Client: The target is a putative pre-16S rRNA nuclease from Alphaproteobacteria, possibly just one domain of it.

Target sequence: MRQTLSPGDRVIGIDFGDRKIGLAISDGLRTVASPIETLVRGKRFADDVPRLREVFAERDVKAIVLGWPLQMDGTPGPRCQATIAFARNLRTLAGIDLPTLLWDERLTSSMVEKFLIGEMDMTRGKRRKIVDQMAAVVILQSALDAL

Starting minibinder: REYDLSDEEERIEAEKEVYKYVYDNADKLTDTKELTLFLNGAMASIDGIDDNEEVKEAFKEAVEKLVSVGEKGDAKHKKQAKMIKERYEKAENA

This is the structural model for those sequences.
């Protein structure tokens, strides 16, 4: 993955959830992750494709870091099945054939939760919005820092 | 653990890990919320499953197991299992 990227190429981070898809973007130097948006999923994969294509095209995305939501015991629960299906559908059904790295979320989830405990006086709606936006950023940032 | 899906062997291993887990654990899921989620994931995968024969076989085994468990479950899971079974058989015979 890393070896196929040129200077200025940007990487998108994805937190694929039941109802929402969190999106984050790297800078051109691939050192800092920042949020893009949280997409509310339609009923079918095809419903989400137009918006995903727009986001990828607007930012000239060349690679994907996709959260790999292993359960804390390291087993691939139902979120992993949904995630692997999403990755394959991007490639085979949406024609978005970009290098994709599955990135272990176990430590990143704990970090997001610790942040939220410190923000307990926030409204429930505001807190949920920040969690959604931060998850994708933390996933992408963790990968950028390790690479 | 991480997987680079650009590497065919890593992609196959990631897919097989998921489907083997489903196959090995589906019997524990009767009438659970987790079963609902696995059935949803199976439905989402049918049309786009990898051409690799090892992945296709692992997926087939996992789907058949999930359908079997769903057919023994509550009304919601029986309906999901029926839909997946019909959709998968149609895709396999096409």
């Amino acid at each position: 993955m890393r070896q196929t990227l040129s200077p200025g190429d940007r990487v998108i981070g994805i937190d694929f959830g039941d109802r929402k898809i969190g999106l984050a973007i790297s800078d051109g130097l691939r050192t800092v992750a920042s949020p893009i948006e949280t997409l509310v999923r339609g009923k079918r994969f095809a419903d989400d494709v137009p918006r995903l294509r727009e986001v990828f095209a607007e930012r000239d995305v060349k690679a994907i870091v996709l959260g790999w939501p292993l359960q804390m015991d390291g087993t691939p629960g139902p979120r992993c099945q949904a995630t692997i299906a999403f990755a394959r559908n991007l490639r085979t059904l949406a024609g978005i054939d970009l290098p994709t790295l599955l990135w272990d979320e176990r430590l990143t989830s704990s970090m997001v939760e610790k942040f939220l405990i410190g923000e307990m006086d926030m409204t429930r709606g505001k807190r949920r919005k920040i969690v959604d936006q931060m998850a994708a950023v933390v996933i992408l940032q963790s990968a950028l820092d390790a690479l | 653990r991480e997987y680079d899906l650009s590497d065919e062997e890593e992609r196959i291993e990631a897919e097989k890990e998921v489907y083997k887990y489903v196959y090995d654990n589906a019997d524990k899921l009767t009438d659970t919320k987790e079963l609902t989620l696995f059935l949803n994931g199976a439905m989402a995968s049918i049309d786009g499953i990898d051409d690799n024969e090892e992945v296709k076989e692992a997926f087939k085994e996992a789907v058949e197991k999930l359908v079997s468990v769903g057919e023994k479950g509550d009304a919601k899971h029986k309906k999901q299992a029926k839909m997946i079974k019909e959709r998968y058989e149609k895709a396999e015979n096409a």

What is the site like?

Consultant: It spans the target's strand from T100 to D104, the loop around P76, and the helix carrying Q81, I84 and R88. The structures and outcomes are all computed, with nothing measured at the bench. Each variant is compared with its parent, the best binder so far.

Client: True or false: the V22S variant binds less tightly than the parent.

Consultant: False; predicted binding is roughly equal. In the binder's first helix, valine only grazes target Q81, whereas serine hydrogen-bonds to it. That bond may merely replace one to water, and the mutation is not kept.

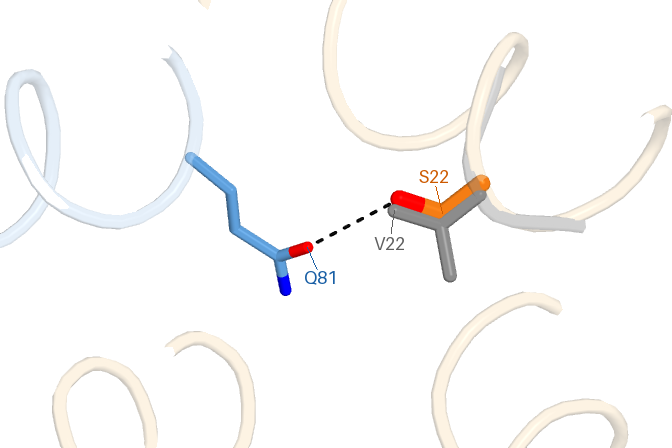
V22S beside target Q81, with the old side chain gray, the new one orange and target residues blue. The close-ups each come from a single predicted structure, whose polar contacts are dashed; the discussion ignores those that don't recur across predictions.

Client: How does E2N alter the way the binder recognises the target?

Consultant: Predicted recognition improves, and this becomes the parent. Both residues rest against target W103 from the binder's N-terminal loop, but asparagine adds a hydrogen bond to the backbone of target D104. Its neutral amide can donate that bond and probably suits an acidic neighbor better than glutamate does. Farther away, binder D47 gains contact with target L93.

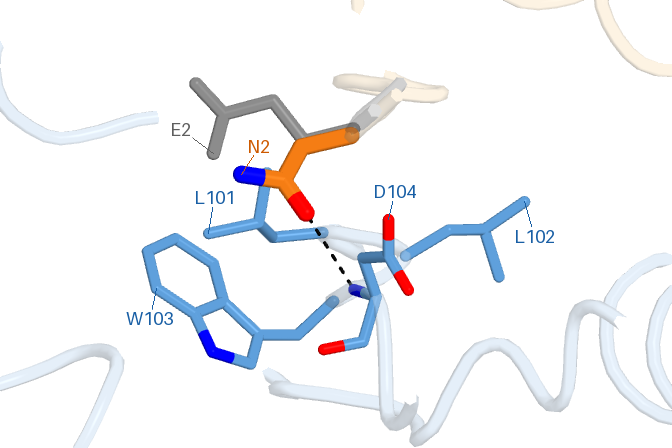
E2N with target L101, L102, W103 and D104.

Client: How does V18L look for binding?

Consultant: Poor; predicted binding deteriorates. In the first helix, valine touches target W68 and Q81. Leucine trades W68 for P76 and C80, while binder E17 loses target P76 and binder Y21 loses its hydrogen bond to target Q71. The longer side chain may unsettle these particular neighbors.

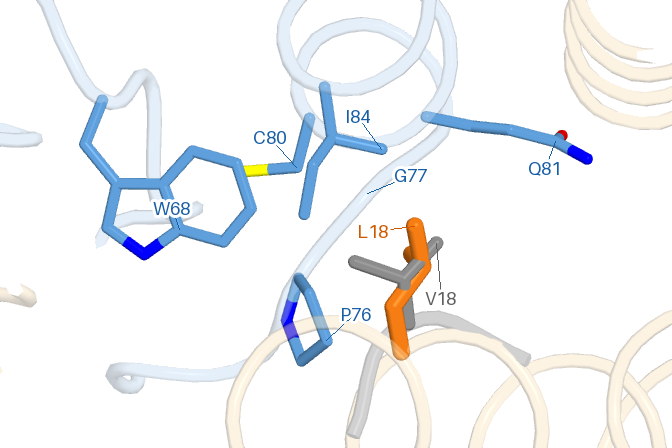
V18L among target W68, P76, C80, Q81 and I84.

Client: Should I prioritize R1T when choosing which binders to make?

Consultant: No, deprioritize it; predicted binding falls. Either residue at the binder's N-terminus hydrogen-bonds through its backbone to target D104, so the local contacts don't explain the drop. Elsewhere, binder A44 and D47 let go of target N89 and L93.

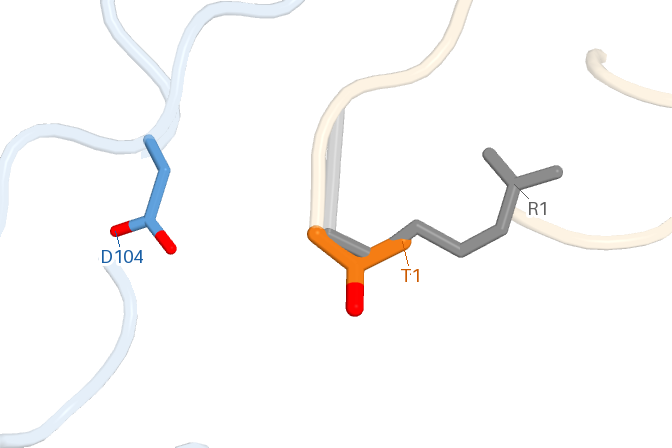
R1T beside target D104.

Client: True or false: combining R1A, Y3R, V18F and D47N gives looser binding than the parent's.

Consultant: True, and the predicted loss is large. In the parent, binder R1 bonds to target D104, Y3 pairs backbones with target L102, Y3 and V18 lean on target W68, and D47 meets target L93. The variant has no reliable modelled placement, so I can't describe new contacts or blame any one mutation.

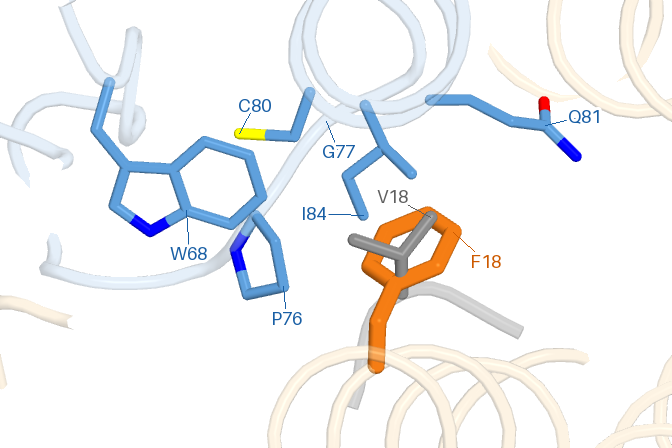
V18F with target W68, P76, C80, Q81 and I84.

Client: How does D47N alone alter recognition?

Consultant: Predicted recognition worsens. Aspartate, in the loop after the binder's second helix, lies against target L93, while asparagine finds no lasting partner. Binder A44 also loses its backbone bond to target N89. The two side chains are similar in size, so the charge may help position this loop.

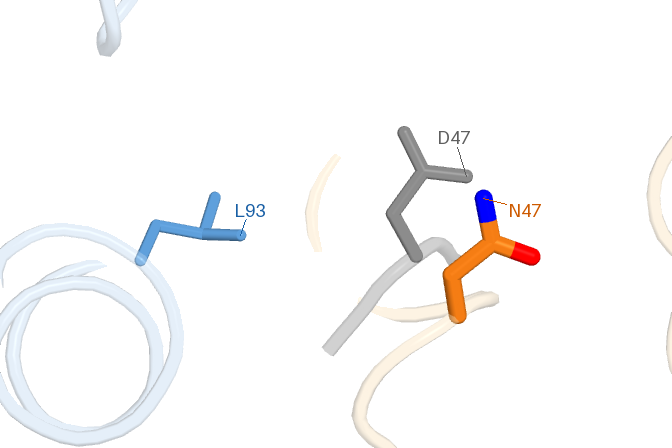
D47N beside target L93.

Client: How do F38Y, A44F, G48L and I49E look together?

Consultant: Poor; modelled binding declines. In the second helix, Y38 keeps phenylalanine's contacts with target G77, P78 and Q81, and F44 adds packing on target F45 and A85. In the following loop, L48 lies against target R88 but gives up glycine's backbone bonds to target R88 and T92, and E49 loses isoleucine's faint touch on that arginine. Binder Y19 and S45 also stop bonding to it, though binder D51 gains a salt bridge. Lost hydrogen bonds may outweigh the added packing, but no single cause stands out.

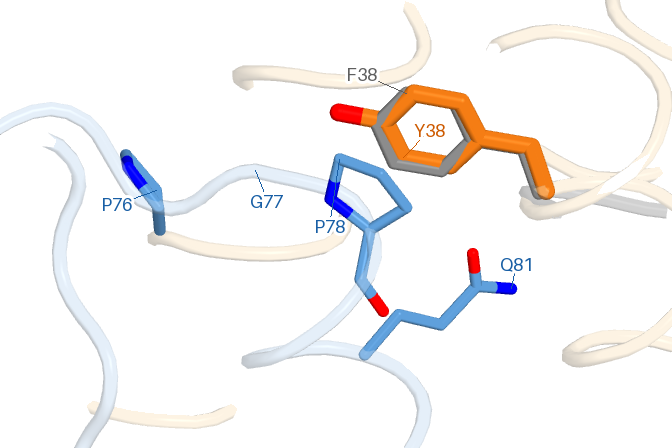
F38Y with target P76, G77, P78 and Q81.

Client: Should I prioritize R1D, S6G, E15I and Y21L as a set?

Consultant: No; predicted binding falls sharply. The parent uses R1 at target D104, S6 at target P99, E15 at target I84 and R88, and Y21 at target Q71, T75 and P76. The changes remove a salt-bridging acid and an aromatic ring at once, but the variant's position is too uncertain to show which loss matters.

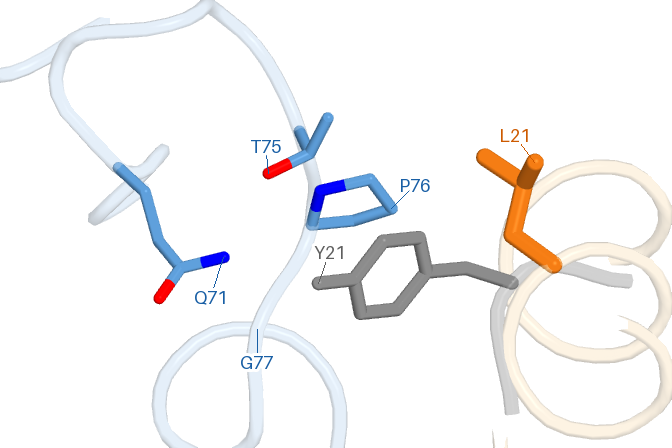
Y21L, with the variant laid onto the parent's pose, near target Q71, T75, P76 and G77.

Client: True or false: G48Y binds less tightly than the parent.

Consultant: True, it is predicted to bind less tightly. Tyrosine keeps glycine's backbone bond to target R88, loses the one to T92, and settles on target L93, which binder D47 leaves. The salt bridge from binder D50 to target R91 also goes. A bulky ring probably crowds this loop.

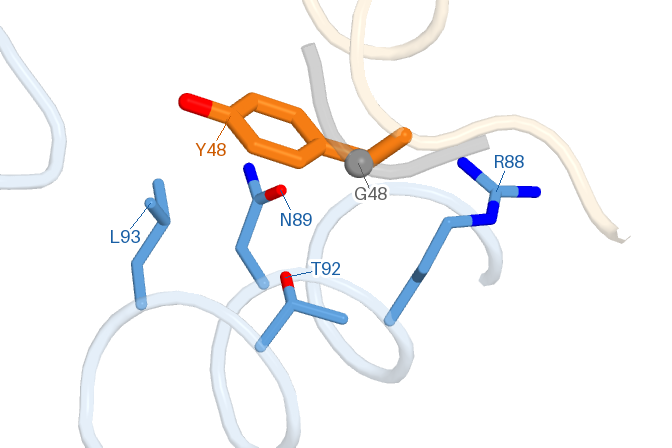
G48Y with target R88, N89, T92 and L93.

Client: How do E17L, V18L, Y21W and S45G together alter recognition?

Consultant: Predicted recognition improves, making this the new parent. Binder L18 leaves target W68 and nestles among P76, C80, Q81 and I84. Binder W21 covers target T75 and P76, without tyrosine's bond to Q71. L17 gives up glutamate's contact with target P76, and G45 loses serine's bond to target R88, only brushing A85.

Leucine and tryptophan plausibly suit this largely nonpolar patch. Yet V18L alone is unfavorable, so its effect seems to depend on its neighbors, and the credit belongs to the whole set.

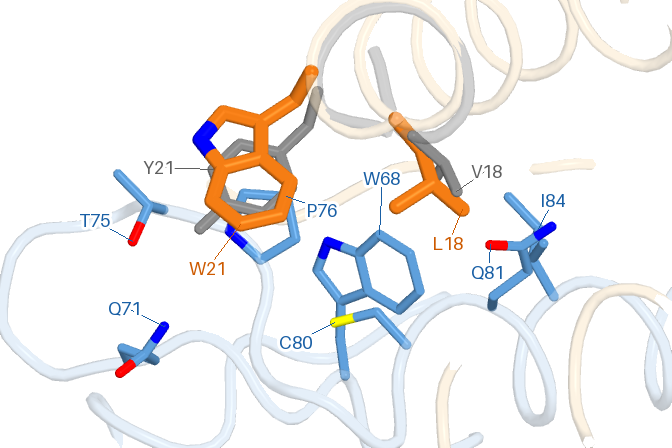
V18L and Y21W with target W68, Q71, T75, P76, C80, Q81 and I84.

Client: How does L37F look?

Consultant: Poor; computed binding deteriorates. From the second helix, leucine rests on target P78. Phenylalanine keeps that contact and reaches target D18. A nonpolar ring may be an awkward neighbor for that acid, though the contacts give no clear explanation.

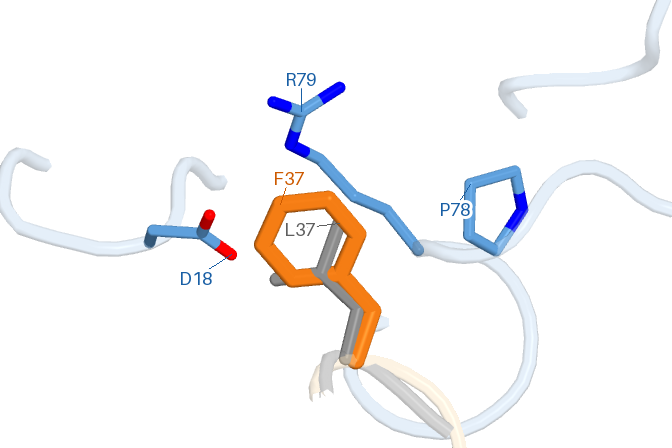
L37F with target D18, P78 and R79.

Client: Should I prioritize the variant with N2E, L18A, G48A and Q80L?

Consultant: No; expected binding drops steeply. Binder E2 loses asparagine's hydrogen bond and puts a negative charge near target D104. A18 retains only target C80 from leucine's patch. A48 shifts glycine's backbone bond from target T92 to R88, and binder position 80, in the fourth helix, has no steady partner either way. Repulsion and lost packing are plausible causes, but they can't be separated.

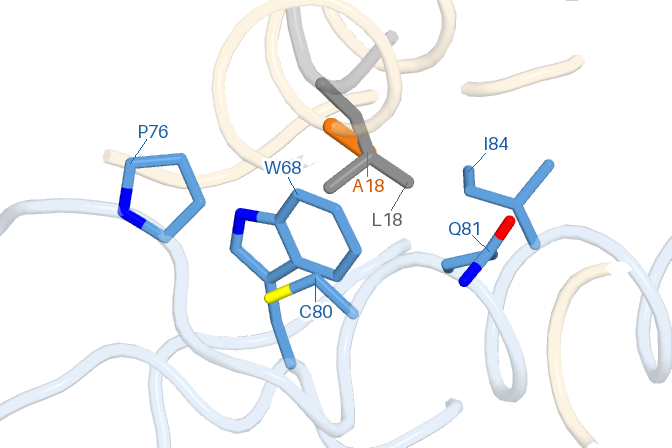
L18A with target W68, P76, C80, Q81 and I84.

Client: True or false: E15R binds less tightly than the parent.

Consultant: True, by a wide predicted margin. In the first helix, glutamate lies against target I84 and forms a salt bridge with R88. Arginine keeps the packing but loses the bridge. Since this is the only mutation, it strongly suggests that the target's arginine wants an opposite charge here.

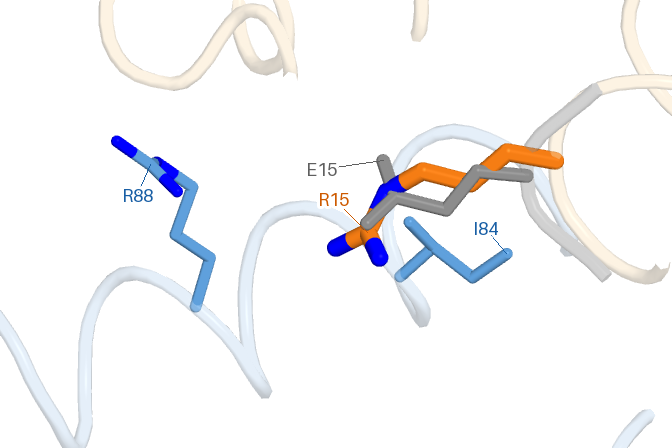
E15R with target I84 and R88.

Client: How does G48S alter recognition?

Consultant: Predicted recognition is essentially unchanged, so the parent stays. Serine exchanges glycine's backbone bond to target T92 for one to R88, sits against R88 and N89, and hydrogen-bonds to N89. A small polar side chain seems to fit this loop where tyrosine does not.

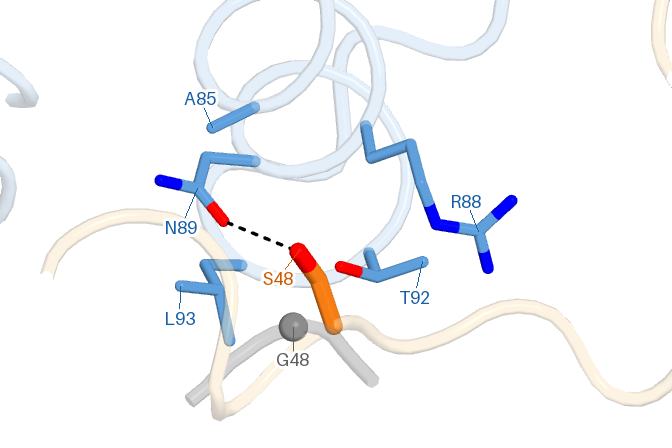
G48S with target A85, R88, N89, T92 and L93.

Client: How does L66Y look?

Consultant: Very poor; predicted binding deteriorates greatly. Leucine, in the binder's third helix, only skims target Q81, and tyrosine makes no stable target contact. That hardly explains so large a drop. The ring might disturb packing between the binder's helices, as contacts shift at binder L17, W21 and A44.

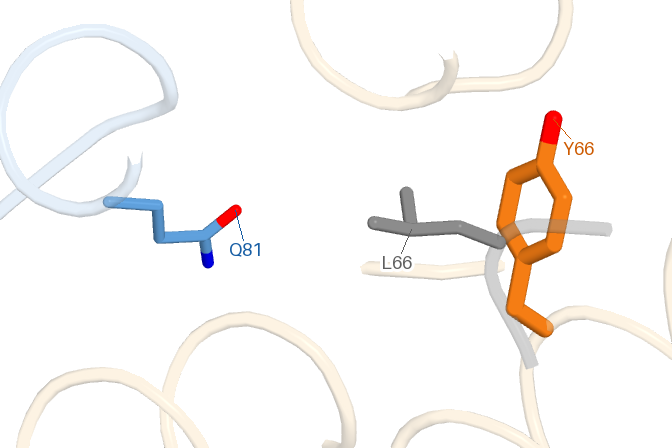
L66Y near target Q81.

Client: Should I prioritize R1M, N2R, L18S and Y19W together?

Consultant: No; modelled binding falls a long way. Binder M1 and R2 touch target L70 and L101 respectively, but both positions lose their hydrogen bonds to target D104. S18 keeps target C80 and Q81 while losing P76 and I84. W19 leans on target Q81, which tyrosine only grazes. The N-terminal anchor and the nonpolar patch both seem to suffer, in unknown shares.

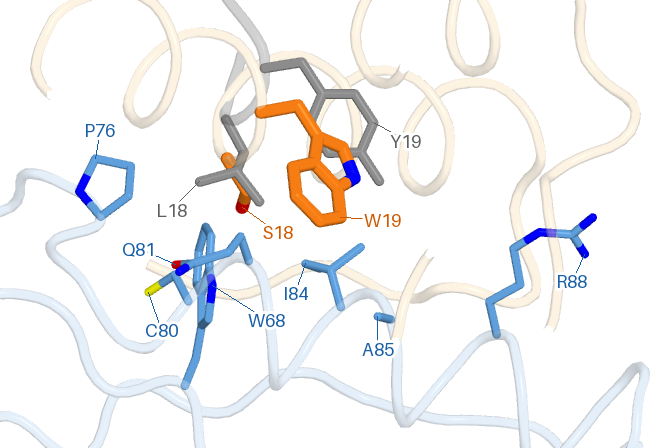
L18S and Y19W with target W68, P76, C80, Q81, I84, A85 and R88.

Client: True or false: N2Y, W21Y, G48A and E92M together bind less tightly than the parent.

Consultant: True, much less tightly in the prediction. Binder Y2 spreads over target L101, W103 and L147 but lacks asparagine's bond to D104. Y21 keeps target T75 and P76 and regains the bond to Q71. A48 meets target A85 and R88, losing glycine's bond to T92. Binder position 92 has no lasting target contact before or after. Binder L18 also slips off target I84, so the added contacts may come with a poorer fit, though no mutation is isolated.

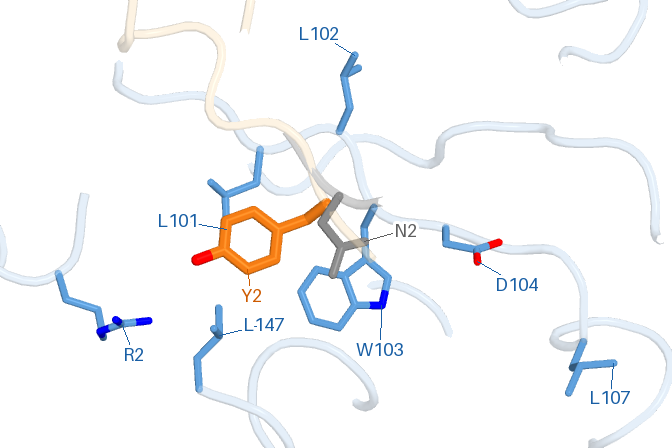
N2Y with target R2, L101, L102, W103, D104, L107 and L147.

Client: Which design is best overall, and what does this target want?

Consultant: The best carries E2N, E17L, V18L, Y21W and S45G. It is predicted to bind far better than the start, with a confidently modelled interface.

Final sequence: RNYDLSDEEERIEAEKLLYKWVYDNADKLTDTKELTLFLNGAMAGIDGIDDNEEVKEAFKEAVEKLVSVGEKGDAKHKKQAKMIKERYEKAENA

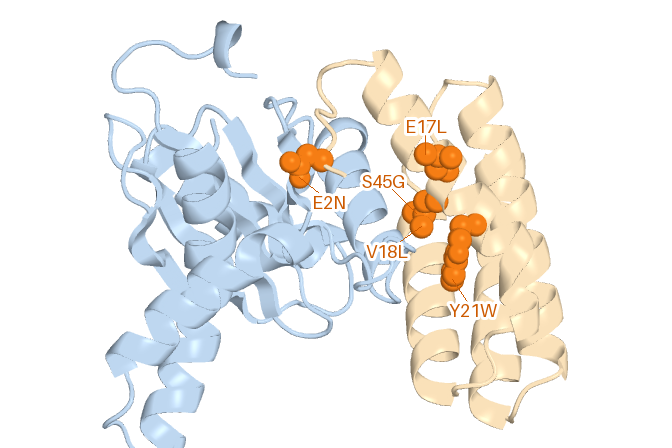
The whole final complex, with the target pale blue, the binder pale orange and the side chains that differ from the start as orange spheres.

Consultant: The predictions favor a binder whose Y3 and L5 pair backbones with target L102 and T100, with R1 retained and asparagine at position 2 bonding to target D104. They favor an acid at binder position 15, facing target R88. Binder L18 and W21 suit the patch around target P76 when accompanied by L17 and G45, while binder L37 and F38 cover target P78. Against the far end of the target's helix, the binder's loop does best with aspartate at 47 and glycine or serine at 48, with D50 reaching target R91.

They disfavor a positive charge at binder position 15 and the larger aromatic replacements at 37, 48 and 66. Shrinking L18 or replacing N2 also looks risky, though that evidence comes mostly from combined mutations. An added contact alone is no reason to expect tighter binding.